The starting design is an 88-residue minibinder that rests two helices against a mostly helical face of its target, a bacterial YqcC-like domain-containing protein. Every structure here is a model, and every effect on binding is a prediction made by evaluating those models, with nothing measured.

Target sequence: MSGNTRSEKDKQVLAKLAEIEAEMKRIEFWTDDPVKSEVTNFMDAPSFEWWLQCVFLPNARKAARKGEYPEKSQVGLLALRQYDYHTYVEEAQQLLMLLNQFDQLVENS

Starting binder: NEEFSEEEKREMMKEAFRYVREQLKYAREQGVIDPEEMIELLSRFLNAANKNIVELYKKVKEVYERRDELTPQEIANEIKEIFDEVLQ

On the binder's first helix, Met13 lies against target Met97, Phe17 meets target Gln93, and Arg21 forms a salt bridge with target Asp84. On the second, Glu36 pairs with target Arg81, while Ile39, Leu42 and Leu46 cover a patch around target Leu77 and Leu80. Binder Asn47 and Asn50 hydrogen-bond to target Asn100 and Gln101, respectively. All replacements are in the binder, and each mutant is compared with the parent sequence, meaning the best design so far.

Leucine in place of Ile39, with aspartate in place of Asn50, gives a large predicted loss. In the parent, Ile39 touches target Leu77 and Arg81, and Asn50 lies on target Met97 while bonding to Gln101. The mutant cannot be placed reliably, so neither the altered branching nor the new charge can be singled out.

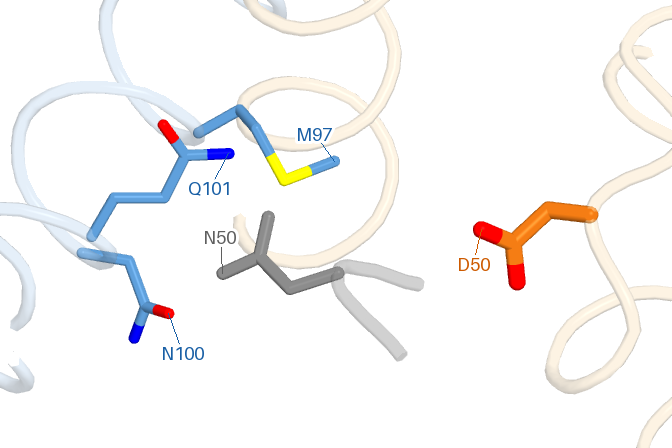
Aspartate in place of Asn50, laid onto the parent's pose near target Met97, Asn100 and Gln101, with the old side chain gray, the new one orange and target residues blue. Dashes in these pictures mark polar contacts in a single prediction; the text counts only contacts that most of the models share.

With glutamine in place of Leu42, the design comes out far behind in the prediction. Leu42 sits against target Leu80, and the mutant has no dependable modelled position. A polar amide is probably a poor partner for this hydrophobic spot.

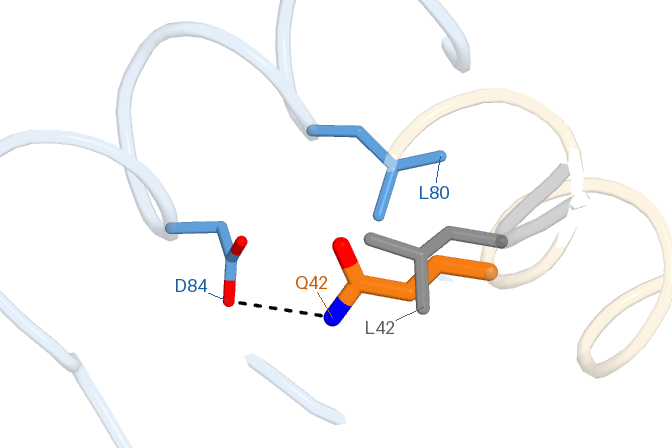
Glutamine in place of Leu42, beside target Leu80 and Asp84.

Valine in place of Arg10 and asparagine in place of Lys14 are together predicted to be neutral. Position 10 grazes target Gln94 either way, and position 14 keeps a faint contact with target Gln93 while leaving Glu90. Both seem peripheral, and the parent sequence stays.

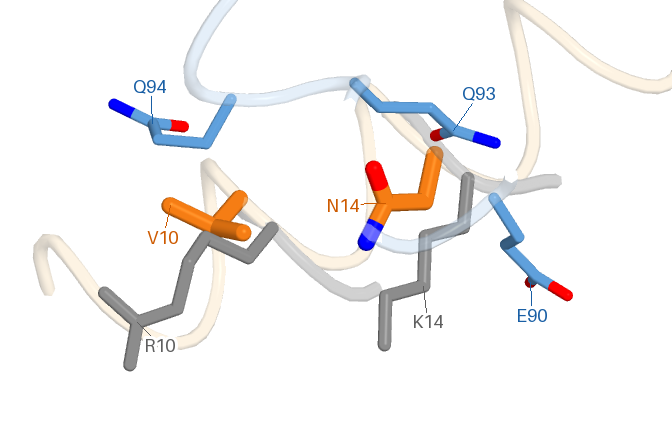
Valine in place of Arg10 and asparagine in place of Lys14, near target Glu90, Gln93 and Gln94.

Phenylalanine in place of Met13, with tyrosine in place of Phe17, brings a predicted gain. Phe13 keeps the contact with target Met97 and adds Gln93. Tyr17 still meets target Gln93, but also reaches Leu96 and hydrogen-bonds to Asp84, although binder Arg21 loses its bond to that aspartate's backbone. Broader packing and the new hydroxyl may both help, and both replacements are carried forward.

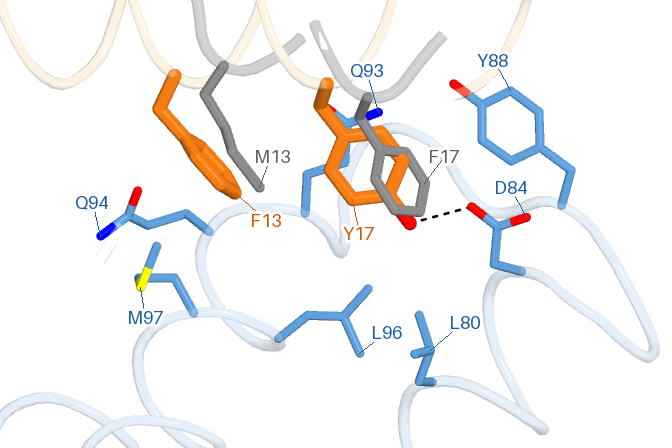
Phenylalanine in place of Met13 and tyrosine in place of Phe17, with target residues including Asp84, Gln93, Leu96 and Met97.

Histidine in place of Arg21 makes computed binding go up. The salt bridge to target Asp84 becomes a hydrogen bond, and contact with target Tyr88 remains. The compact ring may let the helices settle more closely, since binder Tyr17, Leu42 and Leu46 gain contacts with target Tyr88, Asp84 and Met97, respectively. His21 joins the parent sequence.

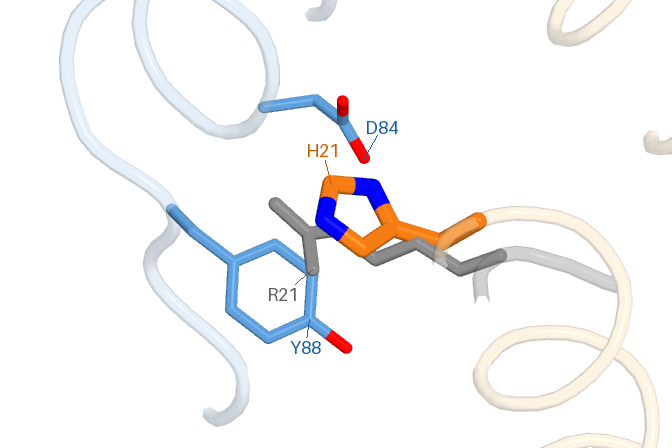
Histidine in place of Arg21, beside target Asp84 and Tyr88.

The mutant with phenylalanine in place of Leu46 and leucine in place of Ala49 is expected to be a weaker binder. Phe46 meets the same target residues as the leucine did, and Leu49 makes fuller contact with target Met97, but binder Asn47 loses its hydrogen bond to target Asn100. Extra bulk at either position could be responsible.

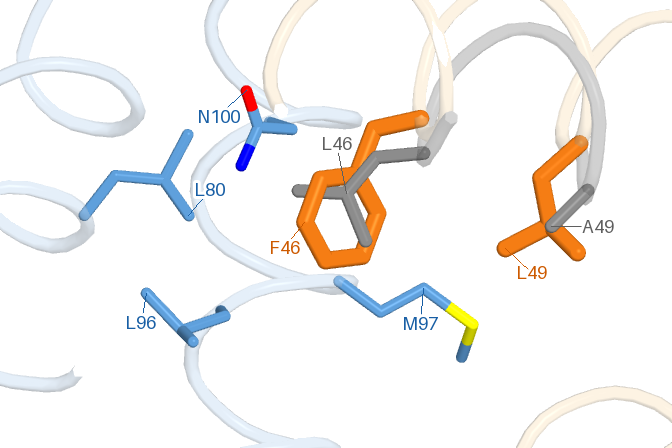
Phenylalanine in place of Leu46 and leucine in place of Ala49, with target Leu80, Leu96, Met97 and Asn100.

Lysine in place of His21, combined with tyrosine in place of Arg28, is predicted to be strongly deleterious. In the parent, His21 engages target Asp84 and Tyr88, and Arg28 leans on target Tyr85. No trustworthy arrangement emerges for the mutant, so the cause remains open.

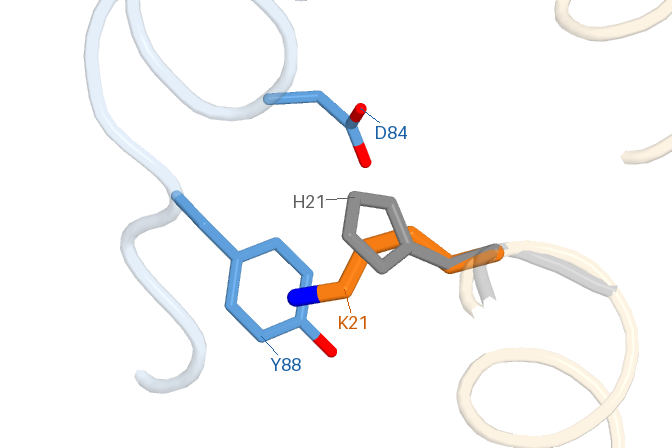
Lysine in place of His21, laid onto the parent's pose beside target Asp84 and Tyr88.

Asparagine in place of Tyr17 sends computed binding sharply down. Asn17 hydrogen-bonds to target Gln93, but gives up the bond to Asp84 and the ring's packing against Tyr88 and Leu96. Contacts also shift along the second helix, where binder Ile39 leaves target Leu80 and Arg81. A short amide apparently cannot span the space that tyrosine fills.

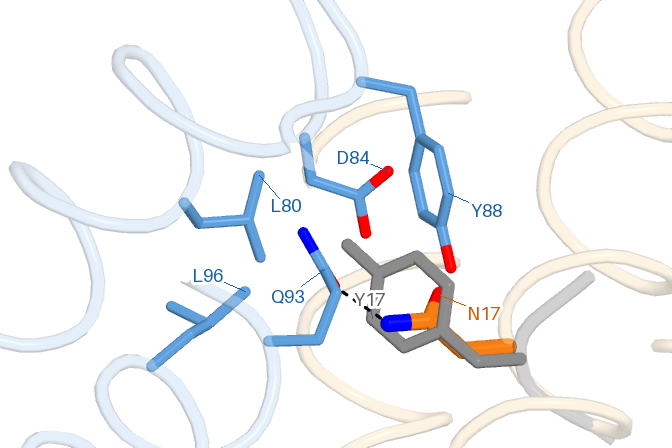
Asparagine in place of Tyr17, among target Leu80, Asp84, Tyr88, Gln93 and Leu96.

Leucine in place of Glu40 comes out ahead in the prediction. The glutamate has no consistent partner, and the leucine only brushes target Leu77, so the contacts do little to explain the result. A nonpolar residue may simply suit the edge of this patch, or favor the helix. Leu40 is kept.

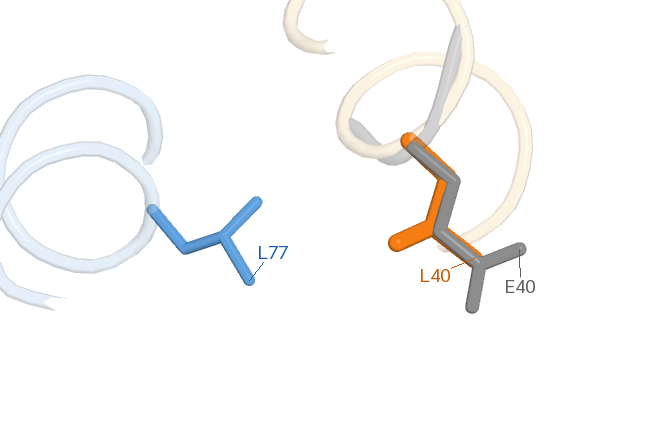
Leucine in place of Glu40, near target Leu77.

Phenylalanine in place of Tyr17 produces a predicted loss. The ring still lies against target Tyr88, Gln93 and Leu96, but the hydrogen bond to Asp84 is gone. Because only the hydroxyl is removed, this comparison suggests that the bond contributes in its own right.

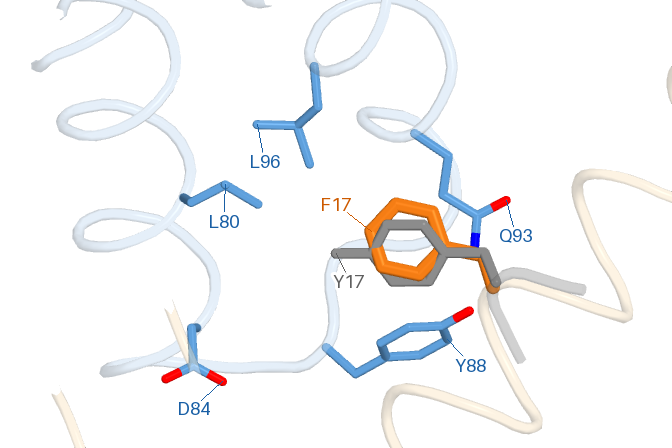
Phenylalanine in place of Tyr17, among target Leu80, Asp84, Tyr88, Gln93 and Leu96.

With tryptophan in place of Phe13, the design is expected to be a much weaker binder. Trp13 retains target Gln93 and Met97, yet binder Tyr17 loses target Leu96, and binder Leu46 and Asn50 both lose target Met97. The larger ring plausibly props its neighbors away from the surface.

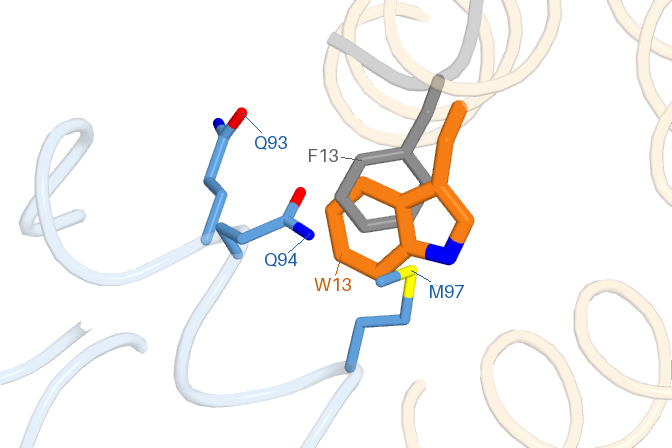
Tryptophan in place of Phe13, beside target Gln93, Gln94 and Met97.

Proline in place of His21, along with tryptophan in place of Asn50, falls far behind in the prediction. The parent's side chains hydrogen-bond to target Asp84 and Gln101, respectively, and the mutant's placement is uncertain. Proline tends to disrupt helices and tryptophan is much bulkier than asparagine, so either could account for the loss.

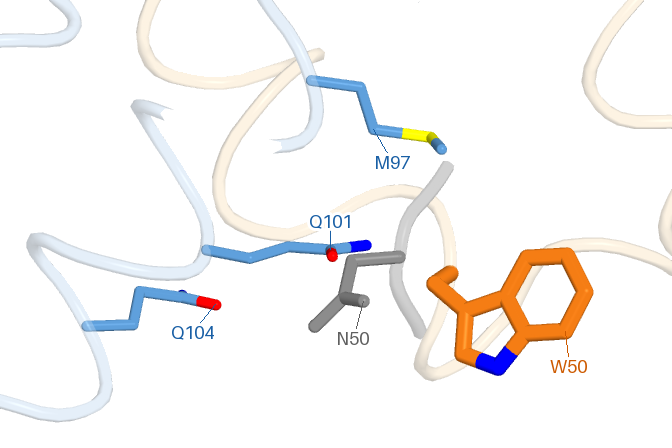
Tryptophan in place of Asn50, with target Met97, Gln101 and Gln104.

Aspartate in place of Glu36 leaves computed binding about level. The shorter acid preserves the salt bridge to target Arg81, though binder Asn50 slips off target Met97. Either length seems able to supply the charge, and the parent keeps Glu36.

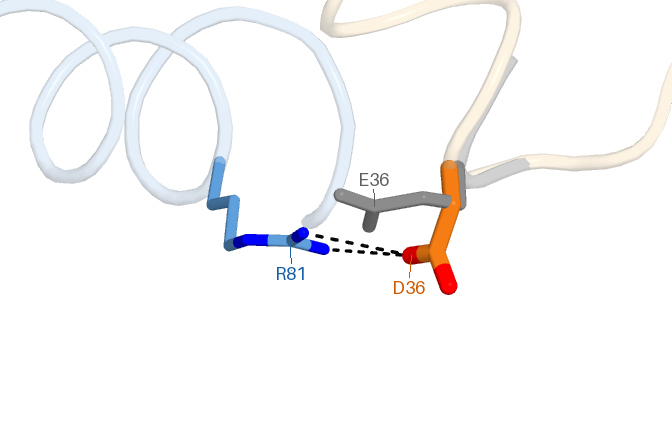
Aspartate in place of Glu36, beside target Arg81.

Phenylalanine in place of Tyr17 together with aspartate in place of Glu36 is predicted to be deleterious. The ring stays packed and the bridge to target Arg81 survives, but target Asp84 loses its hydrogen bond from position 17 and its contact with binder Leu42. Given the two single mutants, the missing hydroxyl is the likelier cause.

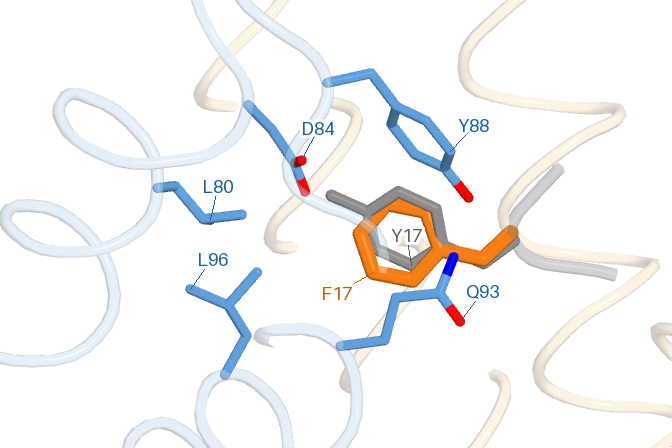
Phenylalanine in place of Tyr17 in the double mutant, with target Leu80, Asp84, Tyr88, Gln93 and Leu96.

Lysine in place of Ser43 comes out roughly even in the prediction. Where serine only skims the target, lysine rests on target Leu77 and hydrogen-bonds to Asn100. The cost of ordering a long, flexible side chain may offset these contacts, and the replacement is not adopted.

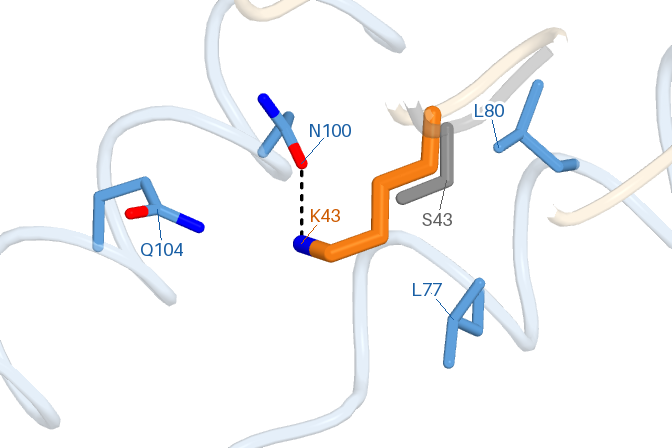
Lysine in place of Ser43, near target Leu77, Leu80, Asn100 and Gln104.

Alanine in place of Ile39 causes a large predicted loss. In the current parent, isoleucine fits against target Leu80, Arg81 and Tyr85, whereas alanine's methyl group scarcely reaches the target. This probably leaves a gap in the hydrophobic packing.

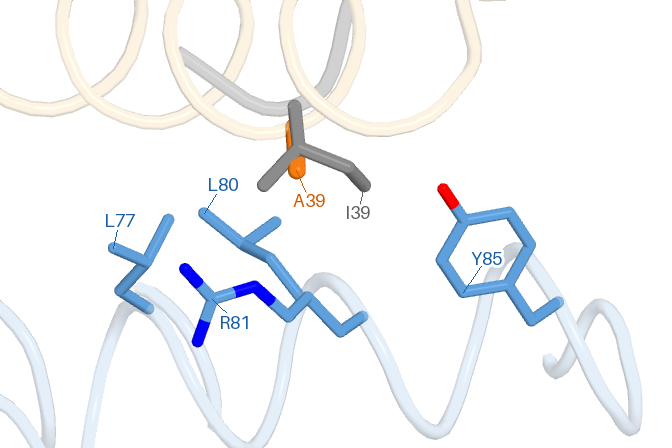
Alanine in place of Ile39, among target Leu77, Leu80, Arg81 and Tyr85.

With phenylalanine in place of Leu42, computed binding drops steeply. The ring keeps leucine's contacts with target Leu80 and Asp84, but binder Ile39 loses its hold on Leu80. Taken with the glutamine mutant, this suggests that position 42 depends on shape as well as nonpolar character.

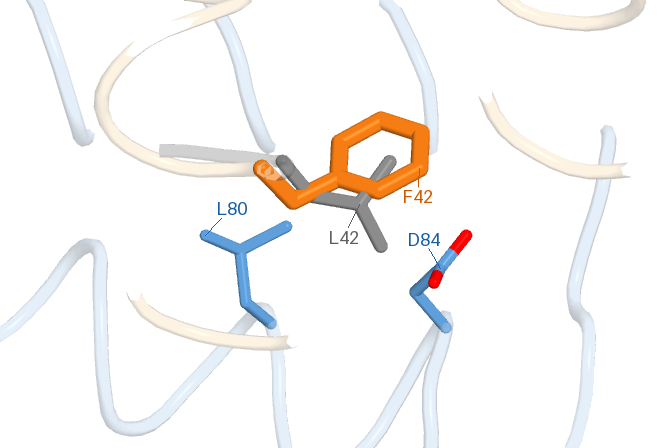
Phenylalanine in place of Leu42, beside target Leu80 and Asp84.

Valine in place of Phe13 is expected to make a far weaker binder. Valine touches target Met97 but not Gln93, and binder Tyr17 loses target Leu96; a new contact between binder Ala49 and target Met97 does not compensate. Valine appears too small for a site where tryptophan appears too large.

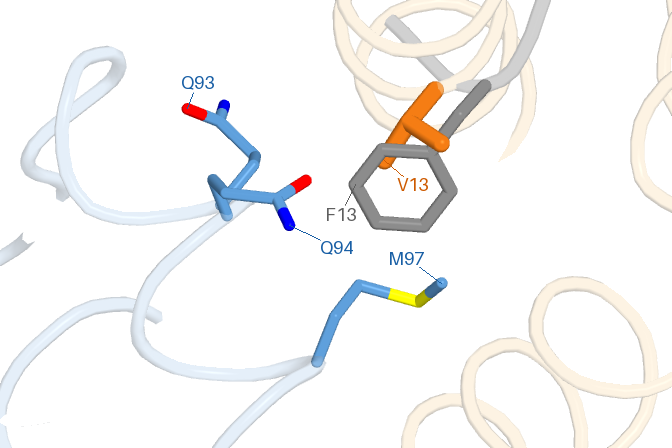
Valine in place of Phe13, beside target Gln93, Gln94 and Met97.

The best design overall carries phenylalanine in place of Met13, tyrosine in place of Phe17, histidine in place of Arg21 and leucine in place of Glu40. It comes out far ahead of the starting design in the prediction, and its interface is modelled with confidence.

Final binder: NEEFSEEEKREMFKEAYRYVHEQLKYAREQGVIDPEEMILLLSRFLNAANKNIVELYKKVKEVYERRDELTPQEIANEIKEIFDEVLQ

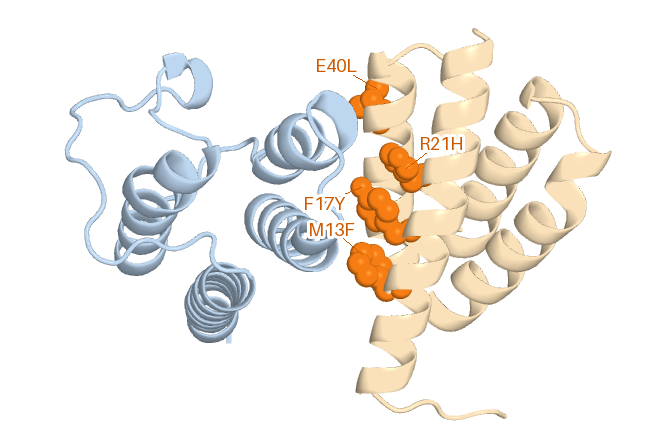
The whole final complex, with the target pale blue, the binder pale orange and the side chains that differ from the start as orange spheres.

Against this target, the predictions favor closely fitted hydrophobic packing bordered by polar contacts. On the binder's first helix, that means phenylalanine at 13 over target Gln93 and Met97, with tyrosine at 17 and histidine at 21 both hydrogen-bonding to target Asp84 and resting on Tyr88. On the second, they favor isoleucine at 39 and leucines at 42 and 46 around target Leu80, with leucine preferred to glutamate at 40. Either acid at 36 can pair with target Arg81. Binder Asn47 bonds to target Asn100 and Gln104, and binder Asn50 to target Gln101, although positions 46, 47 and 50 are never tested alone.

The predictions disfavor shrinking the side chains at binder positions 13, 17 and 39, removing the hydroxyl at 17, and putting a polar amide at 42. Extra bulk also fares poorly, whether as tryptophan at 13, phenylalanine at 42, or larger residues at 46 and 49 together. An added contact does not guarantee a predicted gain, so a replacement is best judged along with what happens to its neighbors' contacts.